# Mutating a minibinder against an AAA family ATPase

The target was an AAA family ATPase from Actinomycetes.

Target sequence: MIVWINGPFGGGKTTLATTLRNELPGAVVTDPEEIGFVLRQVFPGKYADFQDNPAWRPLVAQLVIHCHRENGGRPVLVPMTLLRRSYAAEIHDAVRTTGVPLRHLLLHARPDTVAARIDTDPEYPGDEARSAKVRAFRRGRLPRYTEAFADWLAADAEVIDTTGLAPRQVADRALELLATGGPEGGGR

Starting binder: DDEEERRRGFSEEQRERVRRMRREVYEVSGSRDAVDLLREVYRQSENGDLSKVDKIYKFLQRLFSR

All structures and binding outcomes here were predicted by computation, not measured.

## Trial 1

L63F/F64W enlarged two residues on binder helix 4. Binder L63 had touched target I35 and L63, and F64 had touched target Q62, L63 and H66. Honestly, the mutant looked like a large step backward in predicted binding, and it was dropped. No reliable pose emerged, perhaps because one or both larger side chains crowded the patch.

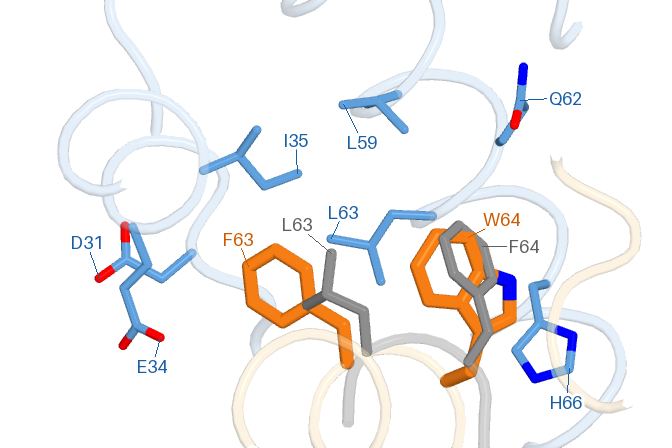
L63F/F64W near target I35, Q62, L63 and H66, with old side chains gray, new ones orange and target residues blue. The close-ups each come from a single predicted structure, whose polar contacts are dashed; only those that persist from model to model count as bonds in the text.

## Trial 2

I56L/F59N changed binder I56, which lay against target V42, and F59, which covered target E34, I35 and V38. The computed binding call was weaker than for the parent sequence, which stayed. Binder L56 only grazed the target, and N59 kept just target V38. Thinner nonpolar packing and a lost hydrogen bond from binder K52 probably outweighed a new salt bridge between binder R66 and target E34.

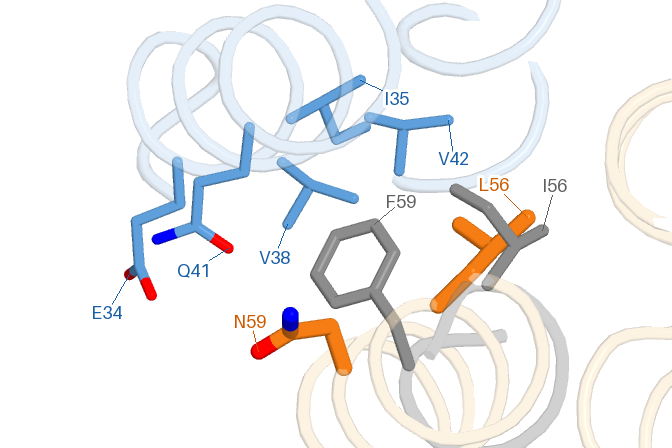
I56L/F59N near target E34, I35, V38 and V42.

## Trial 3

I56A shortened the binder side chain resting on target V42. Benchmarked against the parent sequence, the variant ranked far lower for predicted binding and was discarded. It could not be placed confidently, suggesting that this background needed the isoleucine's bulk, either for contact or to support helix 4.

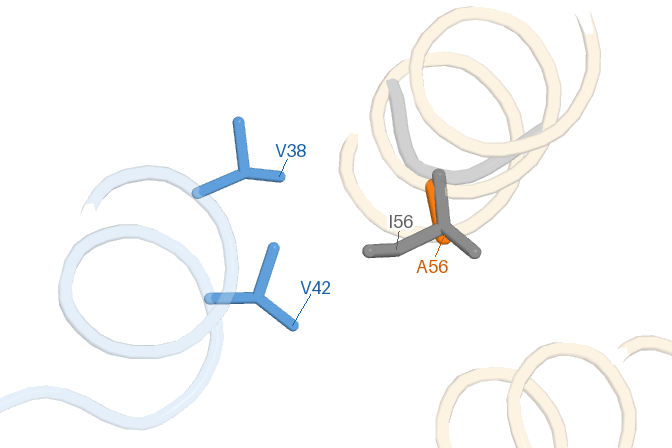
I56A laid onto the parent's pose, beside target V38 and V42.

## Trial 4

D33P replaced an aspartate on binder helix 3 that touched target P58. Checked in silico, it looked like an upgrade and became the parent sequence. P33 reached target Q62 as well as P58, while binder L60 and F64 picked up target L59. Proline often suits the start of a helix, and its uncharged ring probably matched this largely nonpolar patch better than a carboxylate.

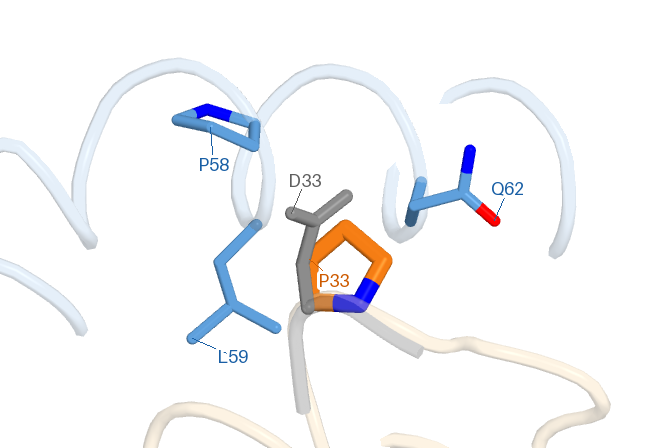
D33P beside target P58, L59 and Q62.

## Trial 5

K52L/R62G removed two positive charges. Binder K52 had leaned on target V42 and hydrogen-bonded to its backbone, and binder R62 had formed a salt bridge with target E34. The predicted consequence was greatly weakened binding, so neither mutation was kept. Binder L52 only brushed target V42, and G62 had no steady partner. Either lost polar contact, or glycine loosening the helix, could have been responsible.

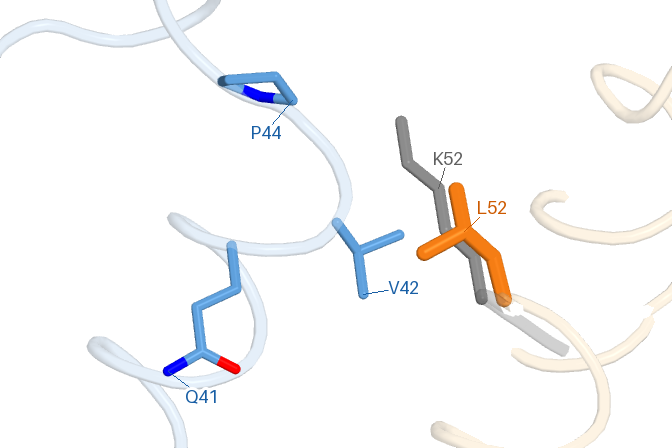
K52L beside target Q41, V42 and P44.

## Trial 6

Q44E/L60F altered binder residues touching target F43 and L59, respectively. With both in place, the modelled target was engaged about as well as by the parent sequence, which was retained. Both contacts survived, and binder E44 and E40 formed salt bridges with target K46, though binder F64 lost target L59. The charge pairs may have added little because water competes for them.

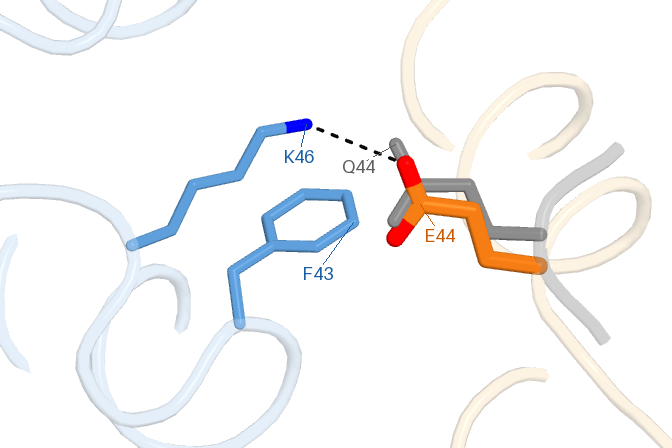
Q44E beside target F43 and K46.

## Trial 7

P33L/L63F replaced binder P33, which met target P58 and Q62, and binder L63, which met target I35 and L63. Honestly, the prediction looked like a big step backward, and the pair was dropped. No dependable pose was found. L63F had also appeared in trial 1, hinting that the ring fitted poorly, but it was not tested alone.

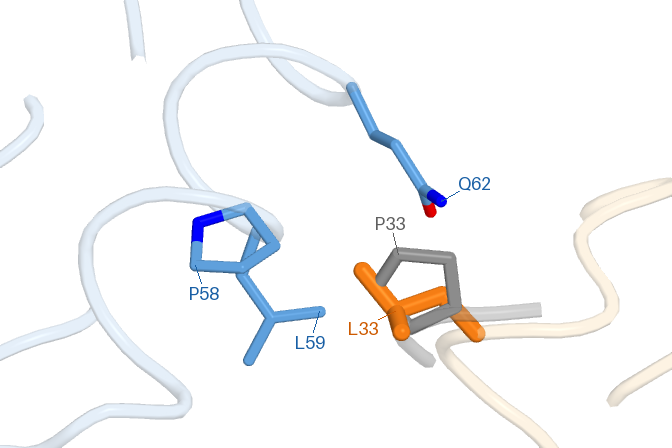
P33L beside target P58, L59 and Q62.

## Trial 8

R17L changed a residue on binder helix 2 with no steady target contact. The computed binding call was essentially unchanged, and the parent sequence stayed. Leucine found no partner either, presumably because the position lay outside the interface.

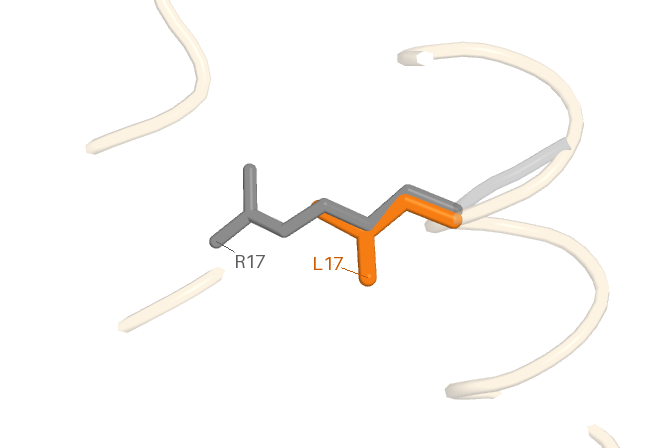
R17L, with no target residue close enough to draw.

## Trial 9

P33V/F64I introduced two beta-branched side chains. Binder P33 had touched target P58 and Q62, while F64 had nestled among target L59, Q62, L63 and H66. Against the parent sequence, the variant ranked far lower for predicted binding and was set aside. Its placement became uncertain, possibly through loss of the proline's rigidity, the broad aromatic surface, or both.

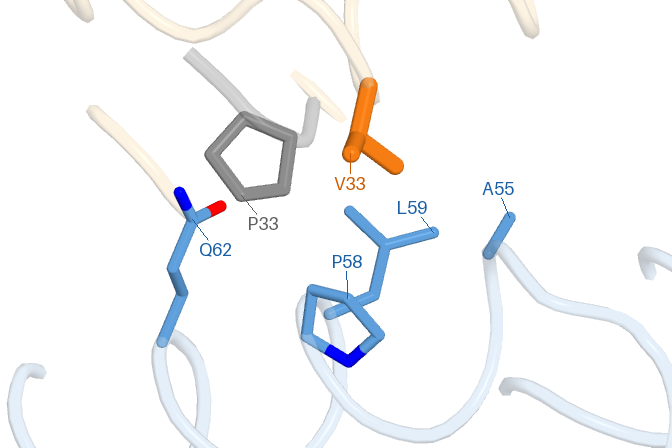
P33V near target P58, L59 and Q62.

## Trial 10

L37K/F59D put charges at binder L37, which touched target L39 and F43, and binder F59, which touched target E34, I35 and V38. Checked in silico, it looked like a severe downgrade and was discarded. No trustworthy pose remained. Burying charge against nonpolar residues was probably costly, and the aspartate may also have repelled target E34.

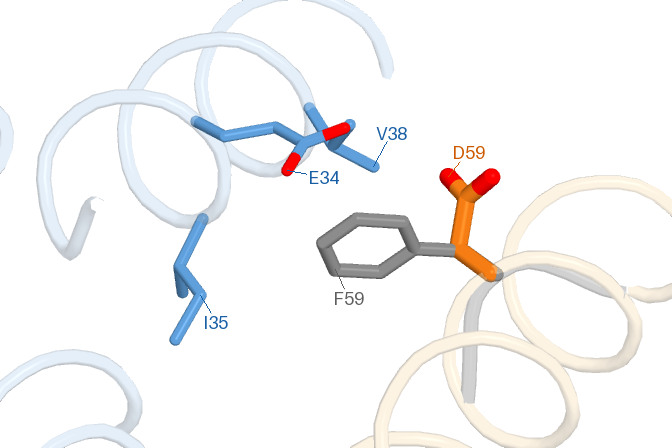
F59D laid onto the parent's pose, beside target E34, I35 and V38.

## Trial 11

R23E/K55A changed binder R23, which had no steady target contact, and K55, which lay against target Q41 and hydrogen-bonded to it. The consequence was much weaker predicted binding, and the parent sequence stood. Neither new residue engaged the target. Losing the grip on target Q41 was a plausible cause, although the charge reversal could have contributed.

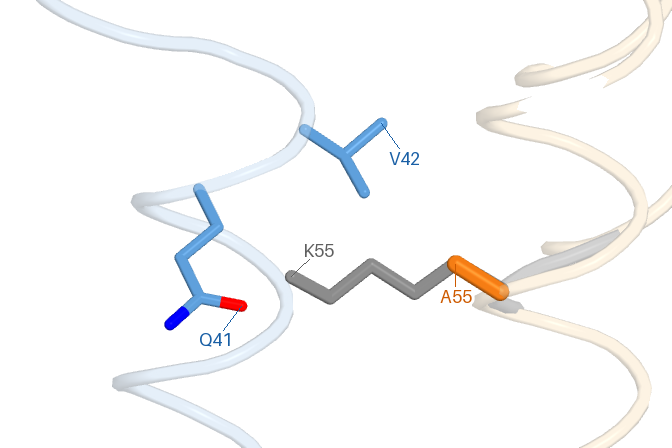
K55A beside target Q41 and V42.

## Trial 12

K55I/L63I replaced the binder lysine bonded to target Q41 and the binder leucine touching target I35 and L63. With these in place, the target was predicted to be engaged better, and the variant became the parent sequence. Binder I55 lost the hydrogen bond but covered target Q41 and V42, and binder I56 gained target V38. I63 kept only target L63. Broader nonpolar packing around target V42 may have helped, but neither mutation was isolated.

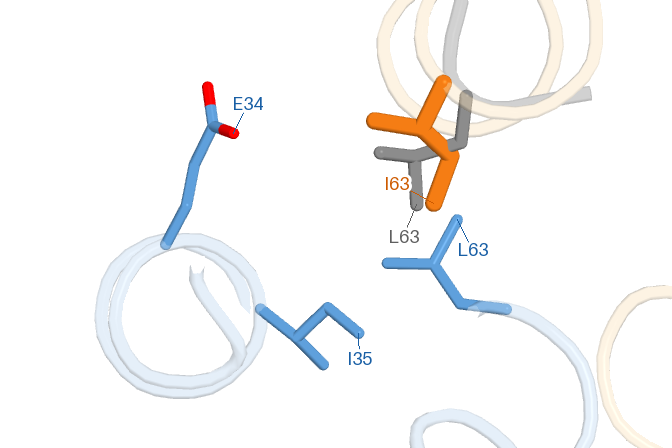
Binder L63I beside target E34, I35 and L63.

## Trial 13

V28I/F59G enlarged binder V28, which grazed target H66, and removed the ring covering target E34, I35 and V38. Honestly, the mutant looked like a wash in the prediction and was not kept. Both new residues barely reached the target. Binder V41 gained target V42 and binder I63 gained target E34, while packing on target F43 thinned. The ring seemed dispensable here, perhaps because these shifts compensated.

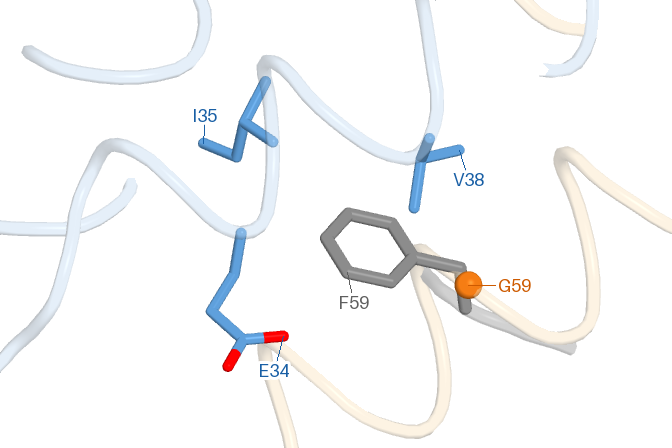
F59G beside target E34, I35 and V38.

## Trial 14

I56A/F59G trimmed binder I56, which touched target V38 and V42, and F59, which touched target E34, I35 and V38. The computed binding call improved, making this the parent sequence. The small residues only skimmed the target. Binder P33 and L37 took over target L59 from binder L60 and F64, and binder V41 gained target V42. Less bulk on helix 4 may have let helix 3 settle closer. Given trial 3, the effect of I56A apparently depended on its neighbours.

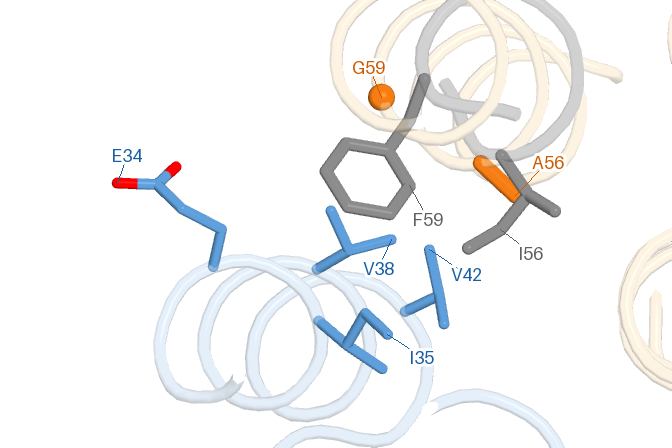
I56A/F59G beside target E34, I35, V38 and V42.

## Trial 15

G59H/I63L changed binder G59, which skimmed target V38, and I63, which now touched target E34, I35 and L63. Benchmarked against the parent sequence, it ranked lower for predicted binding and was dropped. H59 rested on target V38, but binder L63 kept only target E34. Histidine may have propped the helix away, or leucine may have suited this arrangement less well.

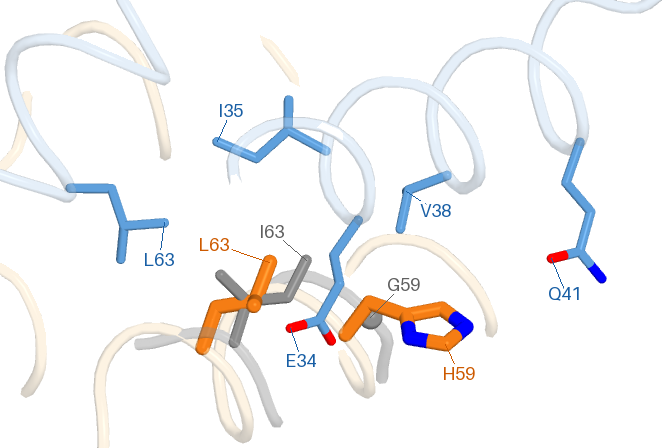
G59H/I63L near target E34, I35, V38 and L63.

## Trial 16

K52L/I63A replaced binder K52, which rested on target V42, and I63, which met target E34, I35 and L63. Checked in silico, it looked like a major downgrade, and the parent sequence stayed. L52 still touched target V42, whereas A63 scarcely reached its former partners. That pointed to lost packing at binder position 63, although K52L had also featured in trial 5's large drop.

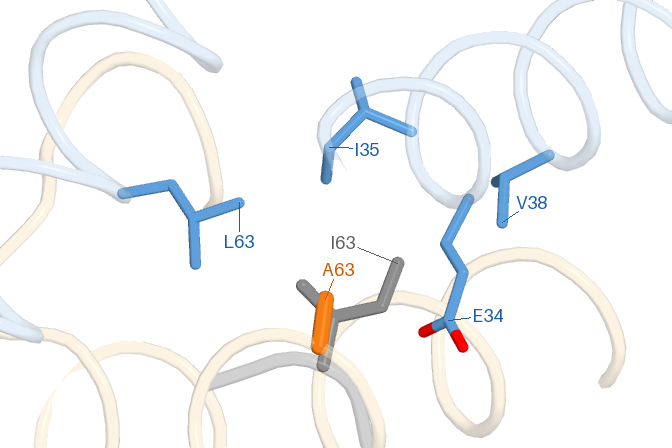
I63A near target E34, I35, V38 and L63.

## What the predictions favor

The best design came from trial 14. It carried D33P/K55I/I56A/F59G/L63I and ranked far above the start for predicted binding, with a confidently modelled interface.

Final binder: DDEEERRRGFSEEQRERVRRMRREVYEVSGSRPAVDLLREVYRQSENGDLSKVDIAYKGLQRIFSR

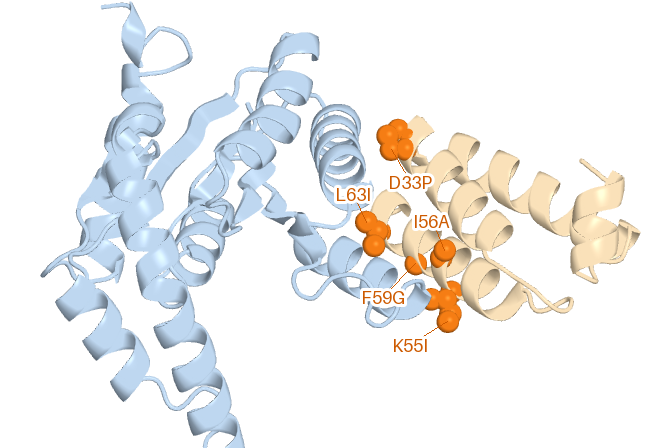
The final complex, with the target pale blue, the binder pale orange and side chains that differ from the start as orange spheres.

The predictions favor a mostly nonpolar face built from binder helices 3 and 4. On helix 3, they favor proline at 33 against target P58, L59 and Q62. Aliphatic binder residues L37 and V41 together cover target L39, V42, F43 and L59, while binder E40 and Q44 also flank target F43.

On helix 4, the favored design has lysine at 52 against target V42, isoleucine at 55 across target Q41 and V42, and isoleucine at 63 against target E34, I35 and L63. Phenylalanine at 64 covers target Q62, L63 and H66. Small residues at binder 56 and 59 are favored as a pair, at least with the other retained mutations present.

The predictions argue against shrinking binder 56 alone. Less certainly, since these mutations came in pairs, they disfavor charges at binder 37 and 59, alanine at 55 or 63, an aromatic ring at 63, and replacing binder P33, K52 or F64. Extra salt bridges came with no evident gain, so close nonpolar fit appears to matter more than added charge.